The target is an HD-GYP domain-containing protein from Pseudomonadota.

Target sequence: MDGSGYPRRLGEQDLGIAERVMAIADIFEALTAADRPYKAPKTLSESVKILVGMARDGHIDGQLLELFLSSGVYRQYAERFLRAAQIDEVDVAYWLRQMRCPA

Starting binder sequence: MSEKQKEFIKILLLSILEFLRMIREILEKYGGFPEYRKFKRAFKGPFMDVFKPVLSKDIDPAELKKKLMKVEEKLYKELKKYLKKVKKKKR

Backbone model:
Amino acid sequence: MDGSGYPRRLGEQDLGIAERVMAIADIFEALTAADRPYKAPKTLSESVKILVGMARDGHIDGQLLELFLSSGVYRQYAERFLRAAQIDEVDVAYWLRQMRCPA
Amino acid sequence: MSEKQKEFIKILLLSILEFLRMIREILEKYGGFPEYRKFKRAFKGPFMDVFKPVLSKDIDPAELKKKLMKVEEKLYKELKKYLKKVKKKKR
């Protein structure tokens, strides 16, 4: 690594987007999976609540999470991979307001 | 964000989610949670390599989906080979 730390630089916006997308997907998959060591899998609404909280705390990208929810990608995944008992109602409009309103 | 960028991000999100679920199911069967975490970290690079051409070029969303599916197929085969080697050692 002698030439300088030319591993992927955080200054490139497009590369940072990929990492932020990966973080959202990783967390959502983990929350909804049935095989975690200490917890039952979350329902869809519980998972969204947790993700919104993390976005408000600055742990994940809020704009990308907004797209994840408003586009319906979260539900497309859920309908294919989550158990029916996990799939409950999600008030997307409410959660989008929670992320958009600073205070 | 442009409509094209939104479509790109939606495809990537869903592809990553589906792939992570598939490796979890396989590793749950053969290796367990610690192996899932190890393998998940190893897959970050291959997904980022697909991103690089798309971020710097004007690519059709359908072509992105095809490229992601090919990466997933390759990584799935490597996952199976790795797990067979780990299972053989564990007995």

All structures and effects on binding described here are computed predictions, not measurements.

The first mutant carries K6M and R24K in the binder's first helix, and its predicted binding is much weaker. M6 rests on target L67 as the lysine did. R24 formed salt bridges with target E29 and D35, and K24 makes neither, suggesting that this acidic pair suits arginine's longer reach and broader charged group.

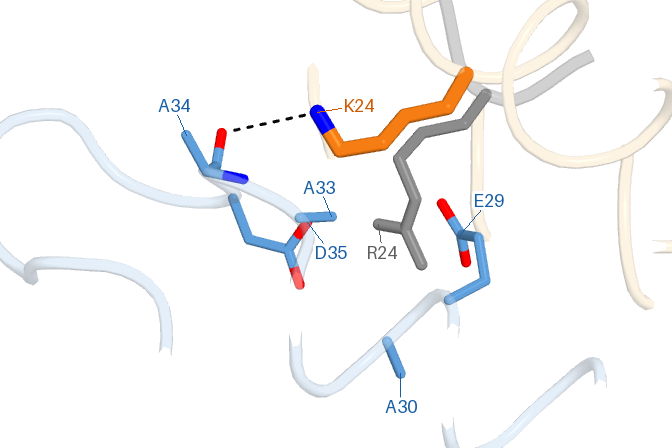
R24K beside target E29 and D35, with the old side chain gray, the new one orange and target residues blue. Throughout, dashed lines are the polar contacts of just the one model drawn; a bond that most other predictions lack is treated as absent in the text.

With K10R, K40E, D49I and L55N, the binder scores far below the starting design. R10 keeps the lysine's neighbors, and position 49 has no lasting contact either way. In the second helix, N55 leaves target D14 and L15 for I17, while E40 replaces a salt bridge to target D26 with a likely repulsion.

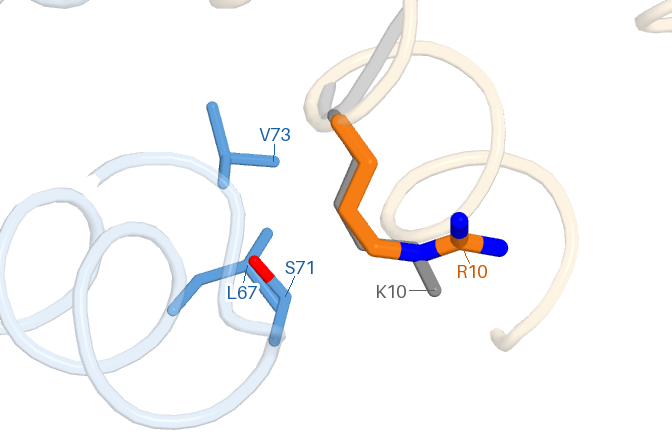
K10R beside target L67, S71 and V73.

Pairing K10A with E18D is expected to hurt. Both swaps shorten first-helix side chains: A10 loses target L67 and only grazes S71 and V73, while D18 keeps the salt bridge to target R80 but loses F81. Reduced packing may be the cost.

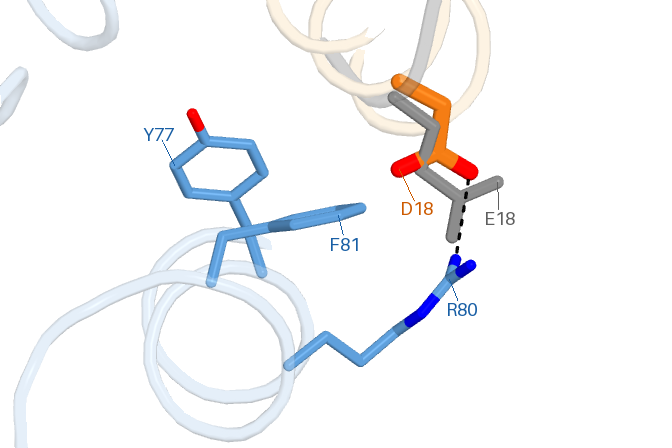
E18D beside target Y77, R80 and F81.

Predicted binding is stronger with K10I, L12F, L13F and L14Q, and this mutant becomes the best design so far. I10 offers an uncharged side chain to target L67, S71 and V73. F12 packs against target A18 and V21, where leucine only brushed V21, and F13 brings a larger ring to target V21, I24 and F68. Q14 gives up target Y77 but hydrogen-bonds to Q76. Fuller hydrophobic packing is a plausible explanation, though no swap can be credited alone.

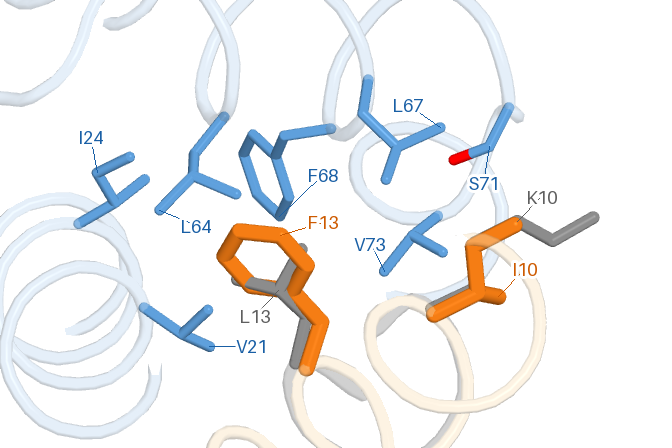
L13F and K10I among target V21, I24, L67, F68, S71 and V73.

The mutant with F13D, L17A, Y36M and K44R scores far below the best design so far. It cannot be placed reliably on the target, so its contacts are unknown. Binder F13 and L17 covered a hydrophobic surface around target F68, which a charged aspartate and a small alanine probably suit poorly.

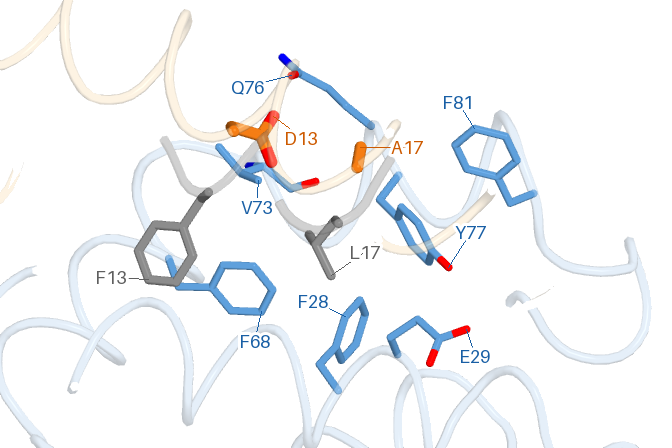
L17A and F13D laid onto the earlier design's pose, near target F28, F68 and Y77.

Together, E28V and G45Q are expected to help, and both are carried forward. In the first helix, E28 sat near the like charge of target D35, and valine removes that pairing while hardly touching the target. Position 45 makes no lasting contact, but glutamine favors a helix more than glycine does and may steady the second helix.

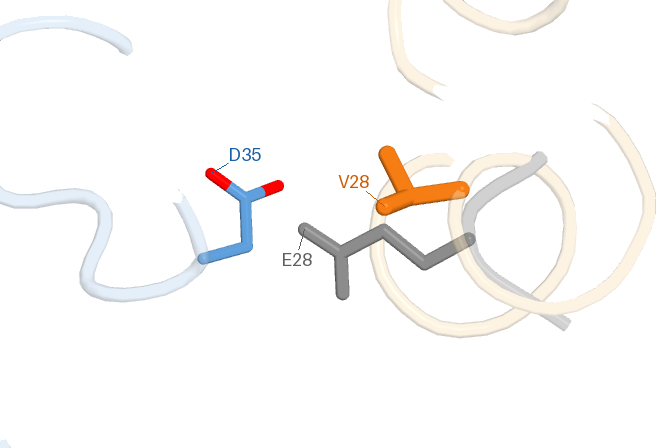
E28V beside target D35.

Adding I9V, R24E, F33I and K44R makes predicted binding weaker. The smaller V9 keeps target L67 but loses I17, V21 and L64. E24 gains a salt bridge to target R36, yet forfeits those to E29 and D35 and faces E29 with a like charge. Binder I33 and R44 preserve the old contacts, so suspicion falls on the other swaps.

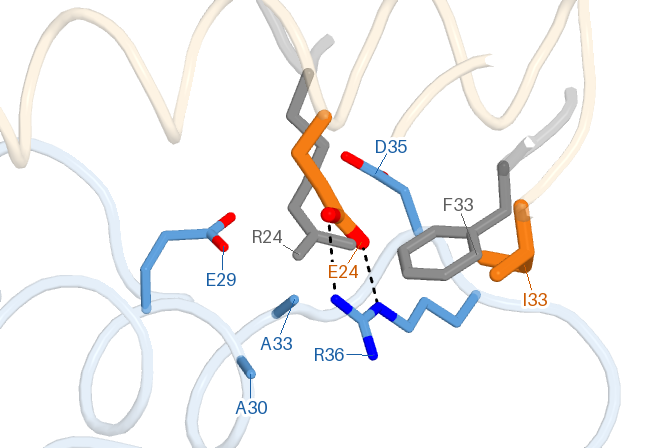
R24E and F33I near target E29, D35 and R36.

A mutant combining E18A, R21A, F33W and L55F scores below the best design so far. The alanines remove binder E18's salt bridge to target R80 and binder R21's hydrogen bonds to target Y77 and the F81 backbone. The new aromatic rings touch more of the target, W33 along its A33 to P37 loop, but apparently do not compensate.

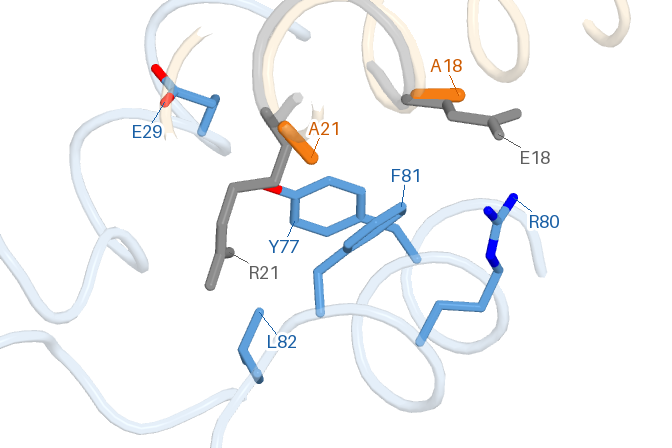
R21A and E18A beside target Y77, R80 and F81.

The first-helix swaps I9Y, Q14L, E18W and R21F are expected to hurt considerably. Y9 loses target V21, and the other new side chains give up the polar bonds to target Q76, Y77, R80 and F81. They still touch this region, which suggests that hydrophobic contact alone is insufficient here.

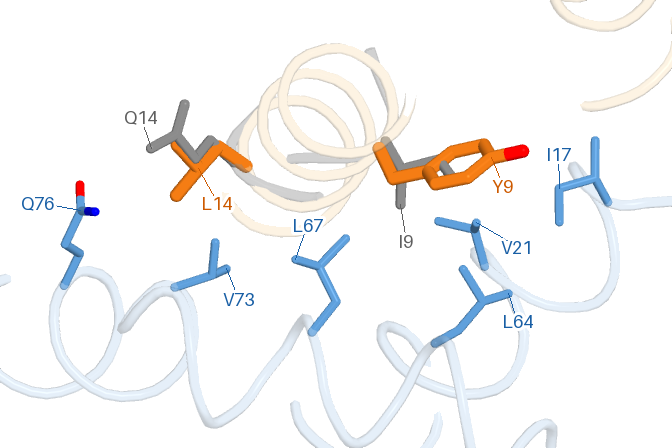
I9Y and Q14L near target I17, L64, L67, V73 and Q76.

Predicted binding is also much weaker with Q14A, E18D, R21M and F51R. A14 and M21 lose their predecessors' hydrogen bonds, and D18 again holds target R80 without reaching F81. In the second helix, F51 lay against target A18, a nonpolar partner with which the charged R51 keeps no contact.

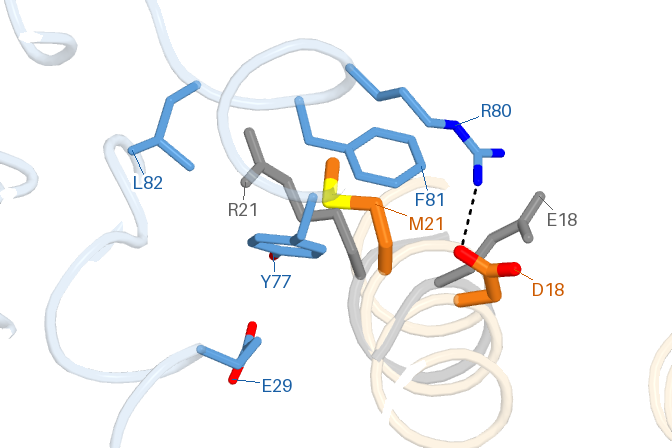
R21M and E18D beside target Y77, R80 and F81.

R41K with F51Y scores far below the best design so far. Position 41 has no persistent target contact, and Y51 still meets target A18, so the direct contacts do not explain the drop. The added hydroxyl may disturb the fit, as binder I9 loses target V21 and binder L17 loses target E29.

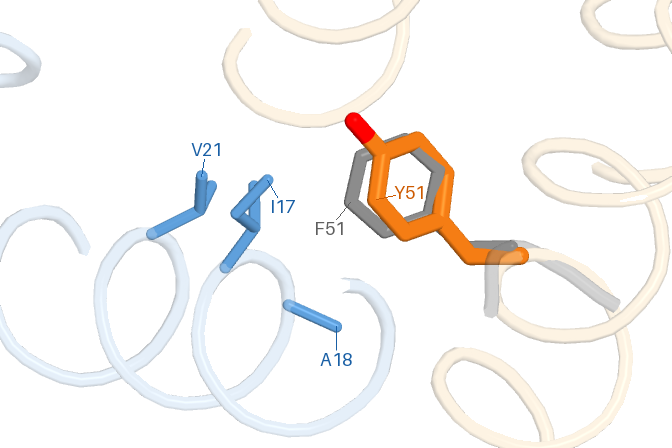
F51Y beside target I17, A18 and V21.

The set L17M, R21A, Y36L and K44E is expected to hurt. M17 keeps most of leucine's partners, but both it and L36 lose target E29, to which Y36 was hydrogen-bonded. A21 cannot make arginine's hydrogen bonds. E44 trades a salt bridge for a like charge near target D26, echoing K40E.

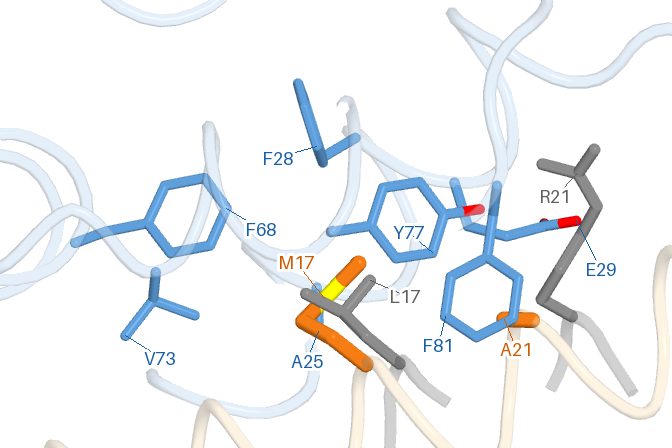
L17M and R21A near target F28, E29, Y77 and F81.

With I9D, I10K, F12L and F51Q, predicted binding is far weaker. D9 loses target I17 and V21 and puts a charge against L64 and L67. K10 touches only target V73, L12 shifts from target M22 to A18, and Q51 scarcely reaches A18. Polar groups probably fit this hydrophobic patch badly.

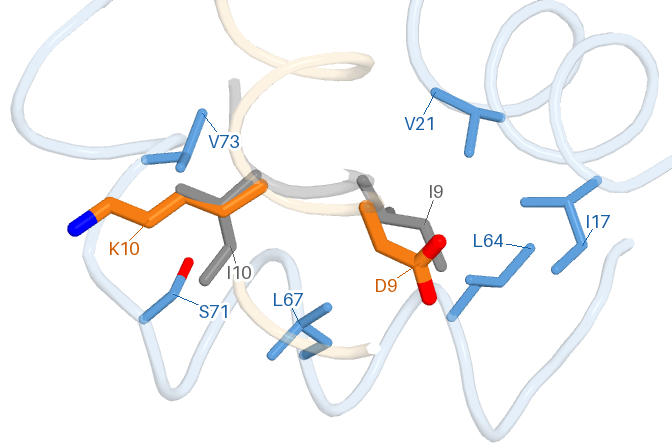
I9D and I10K near target I17, V21, L64, L67 and V73.

The mutant carrying R24Y and F33L scores below the best design so far. Y24 touches target D35 but, being neutral, loses both of arginine's salt bridges. L33 moves from target R36 to D35. As with lysine and glutamate at position 24, the missing bridges are a likely cause.

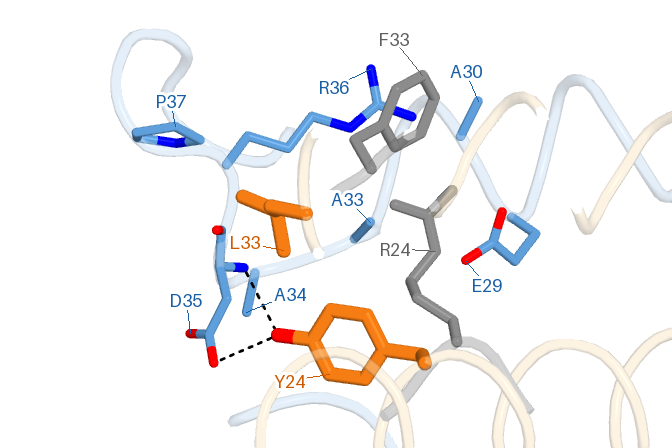
R24Y and F33L near target E29, D35 and R36.

Combining E18S with F51Y is expected to hurt severely. Serine is short and uncharged, so it loses the salt bridge to target R80 and only skims F81. Y51 stays on target A18, but appears in two poorly scoring mutants, so serine may not be solely responsible.

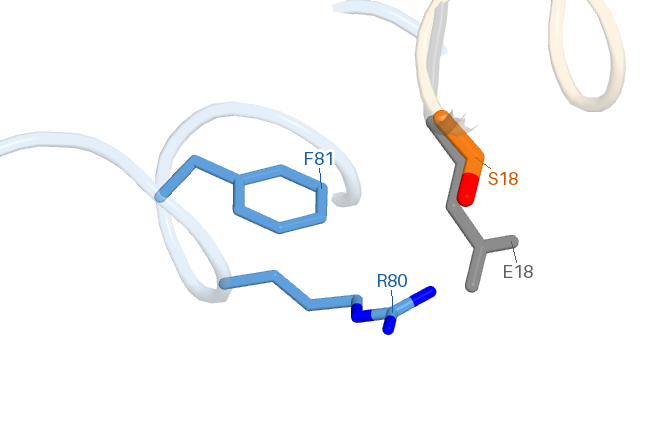
E18S beside target R80 and F81.

Predicted binding is much weaker with L17F and F51M. F17 gains target V73 and loses E29, while M51 remains on target A18. These contacts explain little, although a rigid ring at binder position 17 or a flexible chain at 51 could alter how the helices sit.

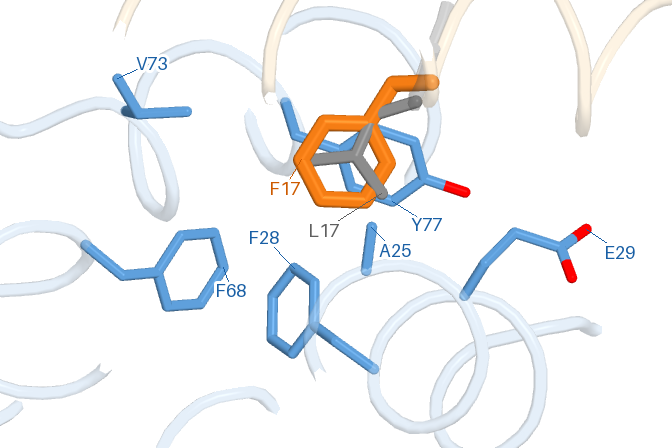
L17F among target A25, F28, F68, V73 and Y77.

The best design overall carries K10I, L12F, L13F, L14Q, E28V and G45Q. It scores far above the starting design, and its interface is predicted with confidence.

Final binder sequence: MSEKQKEFIIIFFQSILEFLRMIREILVKYGGFPEYRKFKRAFKQPFMDVFKPVLSKDIDPAELKKKLMKVEEKLYKELKKYLKKVKKKKR

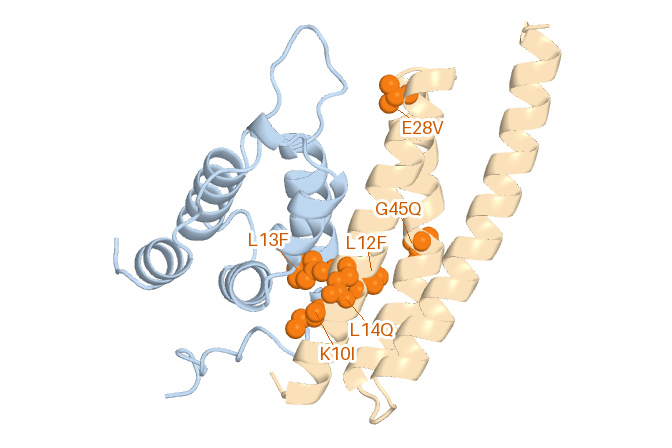
The final complex, with the target pale blue, the binder pale orange and side chains that differ from the start as orange spheres.

The predictions favor a hydrophobic center on the binder's first helix: I9, I10, F12, F13 and L17 covering the target surface around V21, F28, L67 and F68. They also favor long polar side chains beside it, with binder Q14 meeting target Q76, E18 meeting R80, R21 meeting Y77 and F81, and R24 bridging E29 and D35. On the second helix, they favor positive charges at 40 and 44 facing target D26, and phenylalanine at 51 against target A18, since every mutant replacing it scores far lower.

Because the swaps come in groups, these preferences are inferences. The changes to avoid appear to be charged or smaller side chains in the hydrophobic center, acidic residues near target D26, E29 or D35, and giving up hydrogen bonds or salt bridges for extra hydrophobic bulk.